What residue most sets this site apart? The tryptophan that ends the target's chain as shown here, a large aromatic side chain close to two phenylalanines. The target is Enterocin A Immunity, from Bacillales, and the sequence may be one domain of it.

Target sequence: MSAKNKLKIDEQKVLNDIYDLVLDPNTLEQERNVLLSCKNSIEKGGNLFFCIRQLQKDLRPFAIKLELSTKVSKYYVEISNYKTFDRRFSIGFFW

And what surrounds that tryptophan, W95? F93 and F94 come just before it, and helices supply greasy I64 and V77 alongside charged R60, K74 and E78. The binder is a nanobody, numbered straight along its chain rather than by an antibody scheme.

Starting binder: QVQLQESGGGLVQAGGSLRLSCAASERTLDNYVLGWFRQGPGKEREFAAAIEWSDGTTYYADSVKGRFTISRDNDKNTVYLQMNSLKPDDTAVYYCAARQFILNEETGDKKISAYWGQGTQVTVSS

Folding the sequences together gives this model.
Amino acid sequence: MSAKNKLKIDEQKVLNDIYDLVLDPNTLEQERNVLLSCKNSIEKGGNLFFCIRQLQKDLRPFAIKLELSTKVSKYYVEISNYKTFDRRFSIGFFW
Amino acid sequence: QVQLQESGGGLVQAGGSLRLSCAASERTLDNYVLGWFRQGPGKEREFAAAIEWSDGTTYYADSVKGRFTISRDNDKNTVYLQMNSLKPDDTAVYYCAARQFILNEETGDKKISAYWGQGTQVTVSS
């Protein structure tokens, strides 16, 4: 399976996951803002890999400070581990 | 399993300084964030400072920014918190924490691993 096809499948899943988190009543305002920024970037044609990296970077200070809601915290862990789904695009700084 | 040993707490006058240390038992901290939380009398535990072990990126609570400096010594697996210009409001038990954000491949669980020290008391008198 080509890397491009796998990224498109993951893109739709990512957008759906973000939408569900944004609509969740327990999601905090600062979390919602960061999630929407990521969703908007993907919808404007941004590279999925870099958009997810930026989301992880934006959420990490909240994760470190124990300021994430429960569902967003679990999602943060999930996106922080996306380093292995396409080895051709892996760069050492993700390992 | 990470074991954390804090030291350096004590009594100090307002405006003074203290340096906290937290030594980690684990030899490999590559994916850890080490830091300090504090709990003042009658208050909930709050974040103070943290450092990314891999690249040295630092994080501070607004209440301590500019007065506290976190640093690390890779050879000793130790993180330090230099606390300057101390105020009575800084009085708290300071807890060292080591955290990592790794998916458990065996179970598929998405969780944060966290280890806590026993705490060291800092008291700032007026």
């Amino acid at each position: 399976m080509s890397a491009k096809n796998k990224l498109k499948i993951d893109e739709q899943k990512v957008l759906n996951d973000i939408y569900d988190l944004v609509l969740d009543p327990n999601t905090l305002e600062q979390e919602r803002n960061v999630l929407l920024s990521c969703k908007n970037s993907i919808e404007k044609g941004g590279n999925l890999f870099f958009c997810i990296r930026q989301l992880q970077k934006d959420l990490r200070p909240f994760a470190i400070k124990l300021e994430l809601s429960t569902k967003v915290s679990k999602y943060y862990v999930e996106i922080s581990n996306y380093k292995t789904f396409d080895r051709r695009f892996s760069i050492g700084f993700f390992w | 399993q990470v074991q954390l040993q804090e030291s350096g707490g004590g009594l100090v006058q307002a405006g003074g300084s203290l340096r906290l240390s937290c030594a980690a038992s684990e030899r490999t901290l590559d994916n850890y964030v080490l830091g300090w939380f504090r709990q003042g009398p009658g208050k909930e535990r709050e974040f103070a400072a943290a450092i990314e072990w891999s690249d040295g990126t630092t994080y501070y609570a607004d209440s301590v920014k500019g007065r506290f400096t976190i640093s690390r010594d890779n050879d000793k697996n130790t993180v330090y918190l230099q606390m300057n210009s101390l105020k009575p409001d800084d009085t708290a038990v300071y807890y060292c924490a080591a955290r990592q954000f790794i998916l458990n491949e065996e179970t598929g669980d998405k969780k944060i691993s966290a280890y806590w020290g026993q705490g060291t008391q800092v008291t700032v008198s007026s």

How far can the answers here be trusted? Structures and outcomes alike are computed, not measured, so whether any design really binds is unknown.

Can the R99I design out-bind the parent sequence, which is here the starting binder? Yes, by a wide margin, the prediction says. R99, in the binder's CDR3, hydrogen-bonds through its side chain to the backbone of the target's A63 and I64 and rests on L66. I99 gives up those bonds and packs against I64 and L66, while the binder's I112 gains A63 and S73. A likely reason is that an uncharged, greasy side chain suits this greasy patch better. R99I joins the parent sequence.

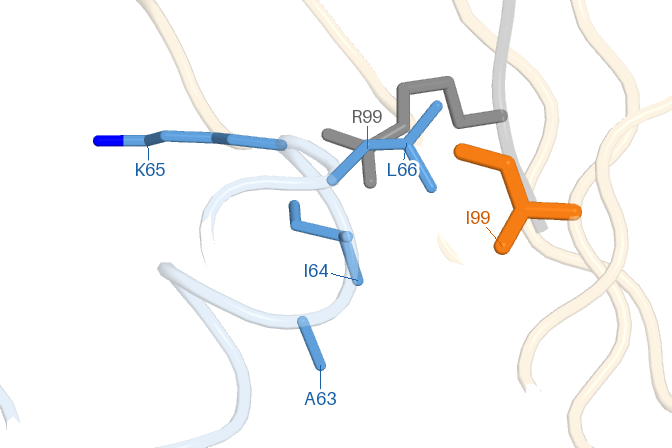
R99I in close-up, with the old side chain gray, the new one orange and the target's A63, I64, K65 and L66 blue. Only one of the repeated predictions is pictured each time, with dashes for its possible hydrogen bonds; the discussion ignores those that don't recur across predictions.

So if I introduce I102T, does binding go down? Yes, it is predicted to drop. This CDR3 residue only grazes the target's V77 beforehand, and T102 only grazes V77 and W95. The visible loss is next door, where the binder's I112 lets go of A63 and S73. Why a threonine here would cause that, the contacts don't say. The parent sequence keeps I102.

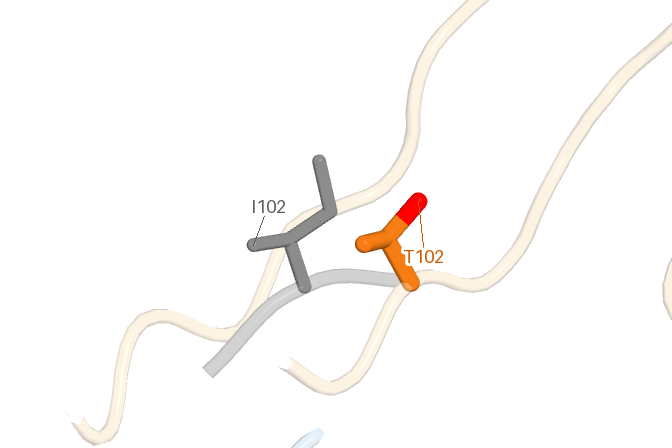
I102T in close-up, with no target residue close enough to be drawn.

Does E52G/K110L sacrifice binding strength? Yes, a great deal of it, by prediction. In the parent, E52 in CDR2 forms a salt bridge with the target's R60, and K110 in CDR3 lies against K74, V77 and E78. The double variant gives no trustworthy arrangement, so its new contacts can't be read. Losing two charged side chains near charged target residues may hurt, but this pair can't show which loss matters. Neither substitution is kept.

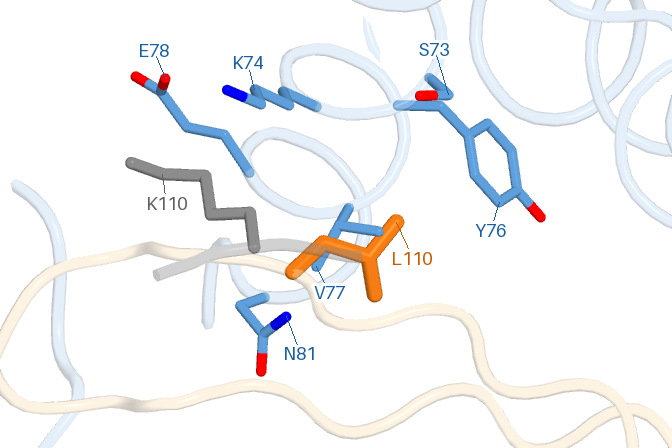
K110L laid onto the earlier design's pose, near the target's S73, K74, Y76, V77, E78 and N81.

I'm sorry to bother you, but could you say whether V33S is a favourable change for binding the target? No, it is predicted to be unfavourable. V33, in CDR1, packs against the target's I64; S33 hardly reaches it. The binder's F101 picks up I64, but I99 loses it. Serine is smaller and more polar than valine, so it probably covers a greasy residue less well. V33 stays.

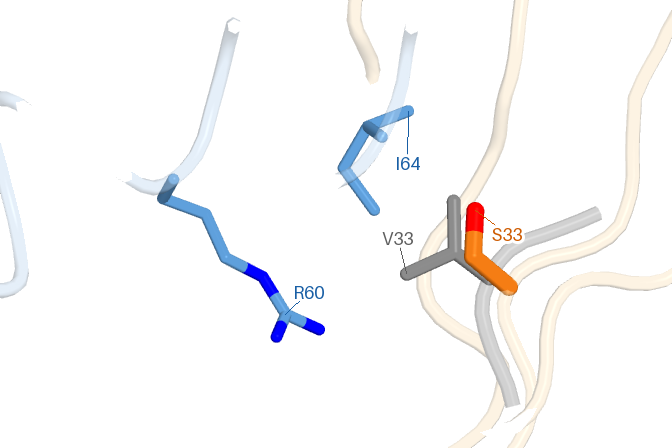
V33S in close-up, with the target's R60 and I64.

Can you please tell me, is the I99L/F101Q design better, worse, or the same as the parent sequence for binding the target? Better, according to the prediction. Both positions are in CDR3. L99 keeps I64 and L66 and adds W95. F101 sits on R60, A63 and Y76, whereas Q101 packs on V77, F93 and W95 and hydrogen-bonds to S80. Elsewhere, N31's backbone bonds to W95, I112 reaches Y76 and W95 but leaves S73, and E52 loses its salt bridge with R60. The new contacts around W95 may explain the gain, though the pair can't divide the credit. Both substitutions are carried forward.

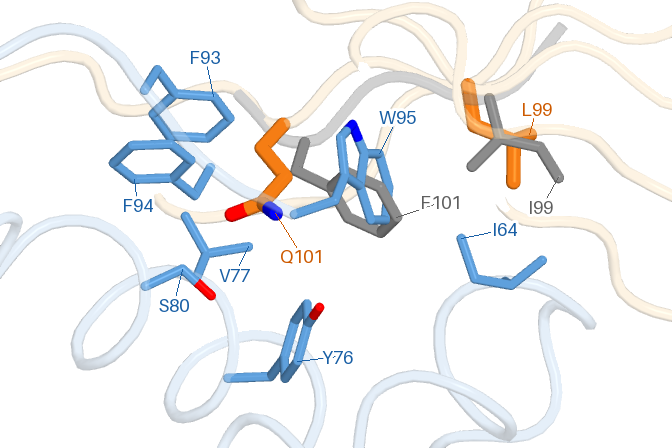
I99L and F101Q in close-up, with the target's I64, Y76, V77, S80, F93, F94 and W95.

Would the Q101F design bind the target less well than the parent sequence? Yes, less well, it is predicted. F101 returns to R60, A63, I64 and Y76, with a backbone hydrogen bond to N81, and E52 regains its salt bridge with R60. In exchange, Q101's contacts with V77, F93, W95 and S80 go, and N31, V33 and L99 all lose W95. Phenylalanine's side chain can't hydrogen-bond to S80 as glutamine does, which may be part of it. This single change isolates the position: with L99 present, glutamine is favored over phenylalanine. Q101 stays.

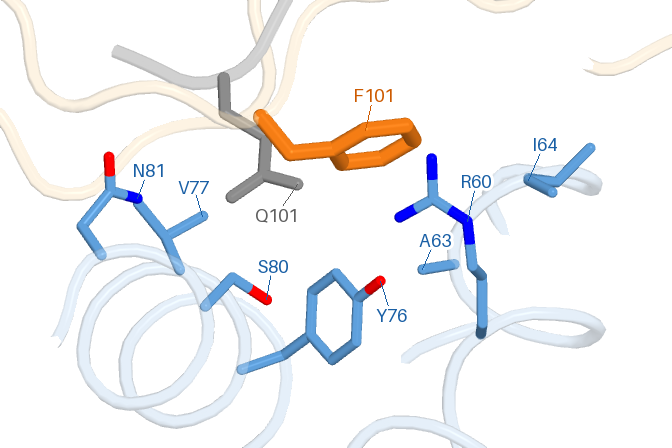
Q101F in close-up, with the target's R60, A63, I64, Y76, V77, S80 and N81.

Can the A114H design out-bind the parent sequence? No, it is expected to fall far short. Residue 114, in CDR3, only brushes the target's L66 before and after, yet the whole predicted arrangement shifts. E52 regains R60 and K110's backbone bonds to N81, but N31 and V33 lose W95 and L99 loses L66. Histidine is much bulkier than alanine, which may be what disturbs the fit. A114 stays.

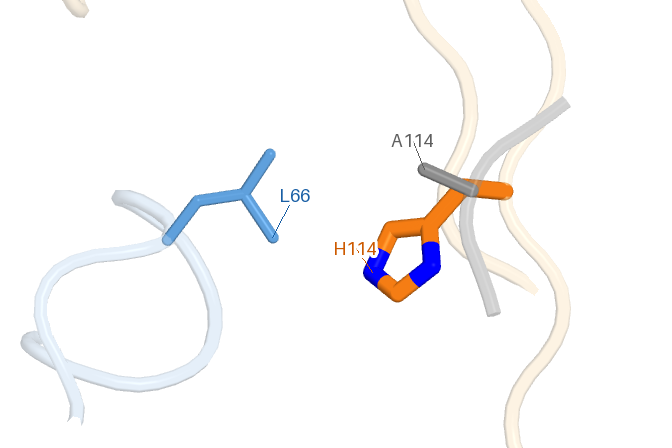
A114H in close-up, with the target's L66.

So if I introduce L99N/Q101I, does binding go down? Yes, it is predicted to drop sharply. L99 packs on I64, L66 and W95; N99 merely skims A63, I64 and L66. I101 keeps none of Q101's contacts and packs on Y76 instead. N31 and V33 lose W95, L103 loses N81, and E52 regains R60. Polar asparagine is probably a poor match for the greasy I64 and L66, but the two effects can't be separated. The parent sequence is unchanged.

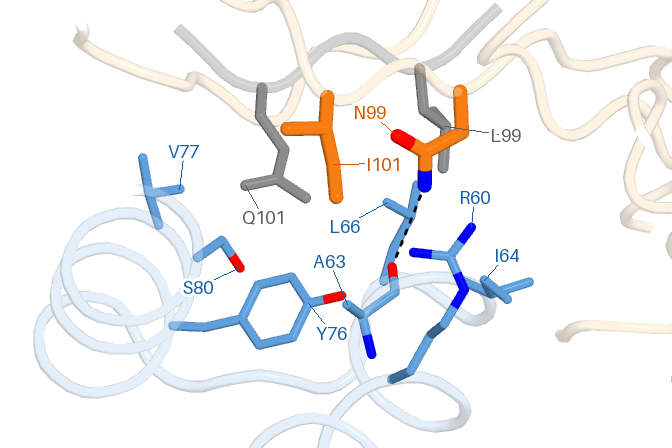
L99N and Q101I in close-up, with the target's R60, A63, I64, L66, Y76, V77 and S80.

Does N31W/Q101Y sacrifice binding strength? Yes, heavily, in the prediction. N31, in CDR1, packs on F93 and bonds through its backbone to W95, but W31 finds no lasting contact. Y101 swaps Q101's contacts for Y76 alone. V33, L99 and I112 all lose W95, while E52 regains R60. Both newcomers are bulkier, so crowding is a plausible cause, though which one is to blame stays open. N31 and Q101 remain.

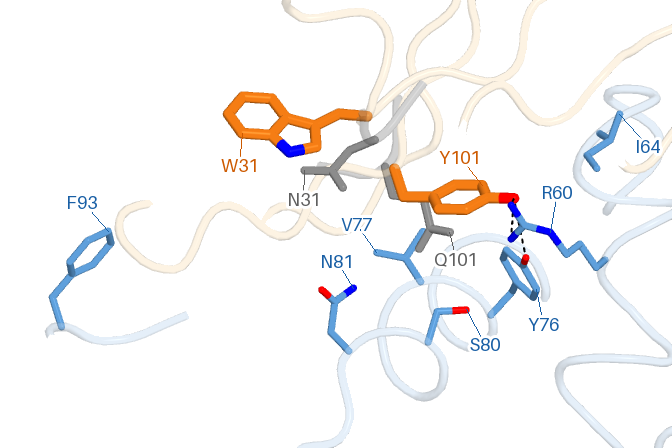
N31W and Q101Y in close-up, with the target's R60, I64, Y76, V77, S80, N81 and F93.

I'm sorry to bother you, but could you say whether Q100M is a favourable change for binding the target? No, it is predicted to be strongly unfavourable. This CDR3 side chain only skims W95 in either form. Around it, E52 pairs with R60, D109 pairs with K74 and I112 gains V77, while L103 loses N81 and K110 loses K74 and E78. The contacts don't explain so large a drop. Q100 stays.

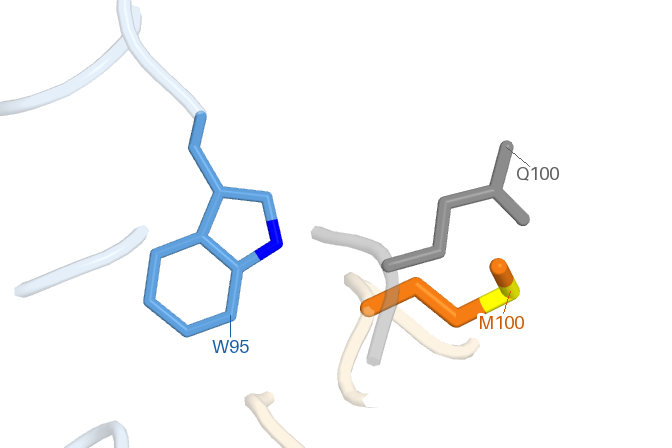
Q100M in close-up, with the target's W95.

Can you please tell me, is the N31F/Q101I design better, worse, or the same as the parent sequence for binding the target? Worse, by prediction. F31 packs on I91, G92 and F94 and keeps the backbone bond to W95. I101 still packs on V77, F93 and W95 but loses the hydrogen bond to S80, which isoleucine's side chain can't make. L103 and K110 move onto F93, giving up N81 and K74/E78 respectively, and D109 pairs with K74. That missing bond may count, but the pair leaves the blame shared. Neither substitution is kept.

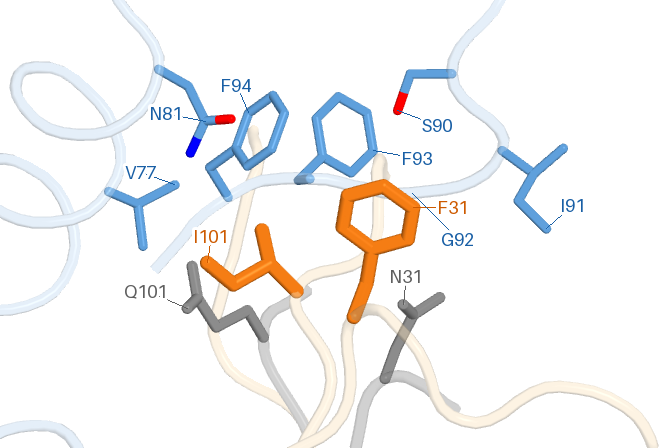
N31F and Q101I in close-up, with the target's V77, N81, S90, I91, G92, F93 and F94.

Would the V33M design bind the target less well than the parent sequence? Yes, much less well, it is predicted. V33 packs on I64 and W95 in the parent; with M33 no dependable arrangement emerges, so there are no new contacts to compare. Methionine is longer than valine and may not fit here. V33 stays.

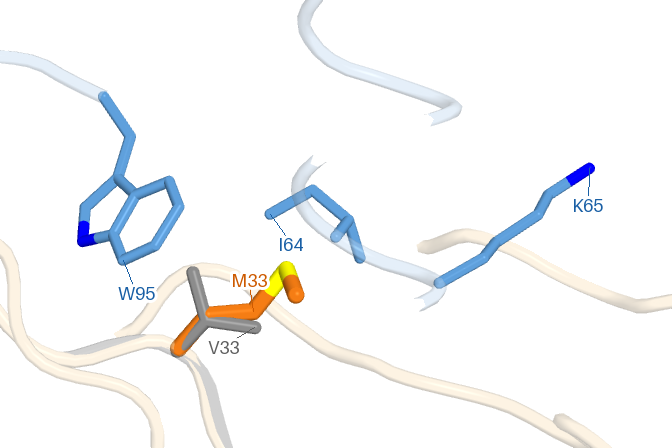
V33M laid onto the earlier design's pose, near the target's I64, K65 and W95.

Can the I112V design out-bind the parent sequence? No, it is predicted to fall short. I112, in CDR3, packs on A63, Y76 and W95. V112 keeps the first two and gains a backbone hydrogen bond to S73, but loses W95. Valine is slightly smaller, which probably costs it that reach. I112 stays.

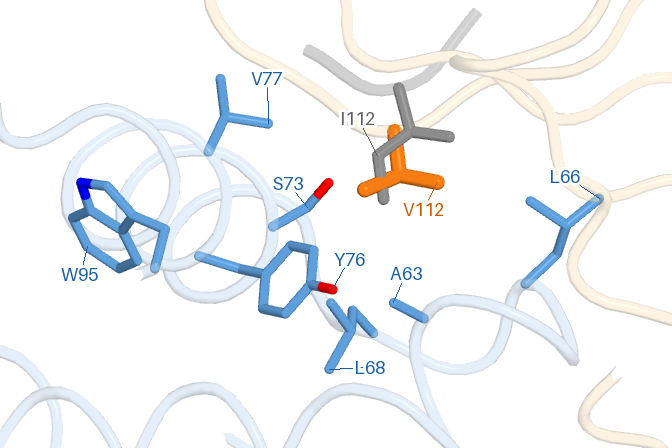
I112V in close-up, with the target's A63, L66, L68, S73, Y76, V77 and W95.

So if I introduce Y59M, does binding go down? No, it is predicted to hold about steady. Y59, in CDR2, packs on I64; M59 packs on P61, I64 and K65. Both side chains offer greasy surface to I64, which may be all this spot asks. With no gain, Y59 is retained.

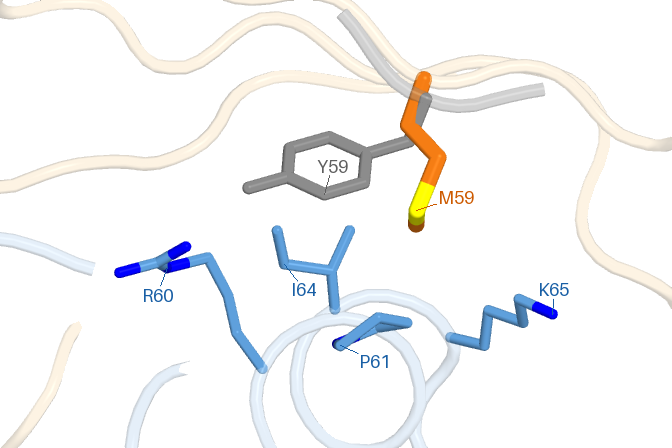
Y59M in close-up, with the target's R60, P61, I64 and K65.

Does K110Y sacrifice binding strength? No, strength is roughly preserved in the prediction. K110 packs on K74, V77 and E78 and forms a salt bridge with E78. Y110 loses that bridge and K74 but still covers V77 and E78, and G108's backbone bonds to K74. The broad tyrosine ring may make up for the lost charge. K110 is retained.

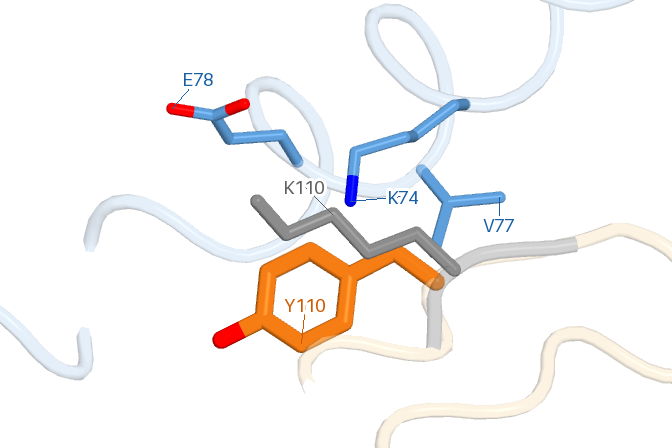
K110Y in close-up, with the target's K74, V77 and E78.

I'm sorry to bother you, but could you say whether K110L is a favourable change for binding the target? No, it is predicted to be strongly unfavourable. L110 packs on V77 and N81, abandoning K74 and the salt bridge with E78. L99 also loses W95 and L103 loses N81, although E52 gains R60 and I64. Leucine has neither charge nor polarity to offer E78, a likely handicap. Here the substitution stands alone, so the harm is its own. K110 stays.

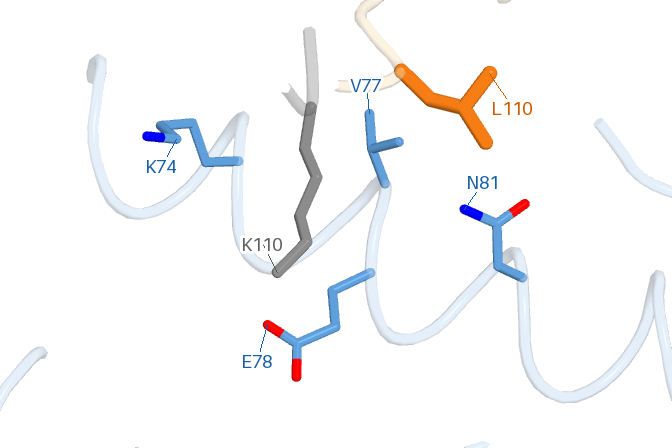
K110L in close-up, with the target's K74, V77, E78 and N81.

Can you please tell me, is the Y32K/L103I design better, worse, or the same as the parent sequence for binding the target? Worse, the prediction says. Y32, in CDR1, just grazes W95, and K32 makes no lasting contact. L103, in CDR3, packs on V77 and N81; I103 holds neither. K110 loses K74 and its salt bridge with E78, while E52 regains R60. Losing L103's packing may matter, but the pair can't settle it. Both original residues stay.

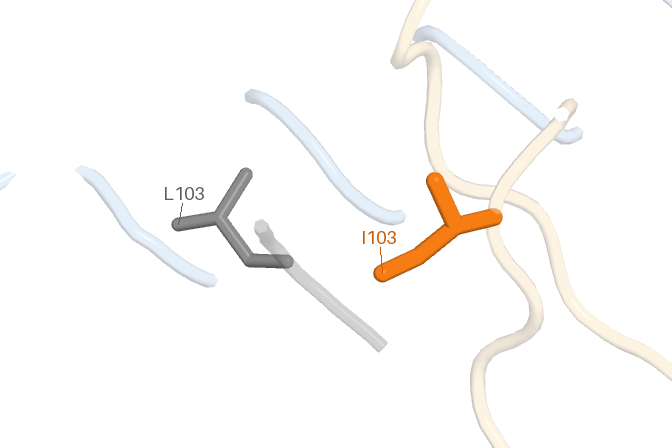
L103I in close-up, with the old binder laid onto the new pose and no target residue close enough to be drawn.

Which design is the overall best, then? The one carrying R99L and F101Q relative to the start, predicted to bind far better than the starting binder.

Best design: QVQLQESGGGLVQAGGSLRLSCAASERTLDNYVLGWFRQGPGKEREFAAAIEWSDGTTYYADSVKGRFTISRDNDKNTVYLQMNSLKPDDTAVYYCAALQQILNEETGDKKISAYWGQGTQVTVSS

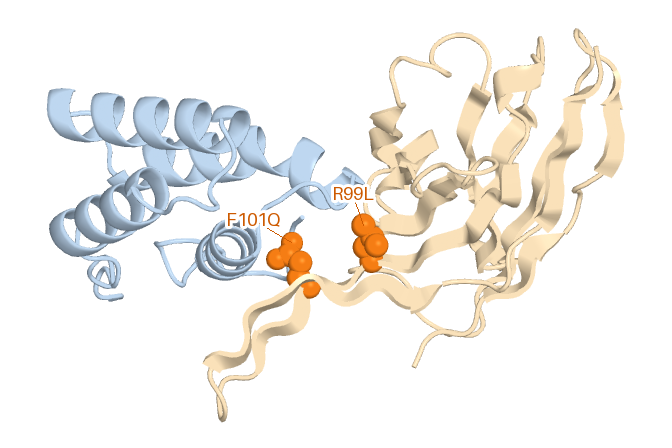
The whole final complex, with the target pale blue, the binder pale orange and the side chains that differ from the start shown as orange spheres.

So what does this target want from a binder? The predictions favor a greasy, uncharged side chain at 99, against I64 and L66; leucine also reaches W95, though its edge over isoleucine was never tested alone. At 101 they favor glutamine, which combines packing near W95 with a hydrogen bond to S80. Valine suits 33, where both a smaller polar residue and a longer one do worse, and isoleucine suits 112. Position 110 needs a side chain that can stay on E78: lysine or tyrosine, not leucine. Position 59 accepts tyrosine or methionine.

And what should be avoided? Bulk at 114, and changes at 100 or 102 made only because those residues hardly touch the target. Keeping N31 and L103 looks prudent, though their substitutions were tried only in pairs. Nor is a salt bridge between E52 and R60 a reliable sign of success: it returns in several weaker designs and is absent from the best one.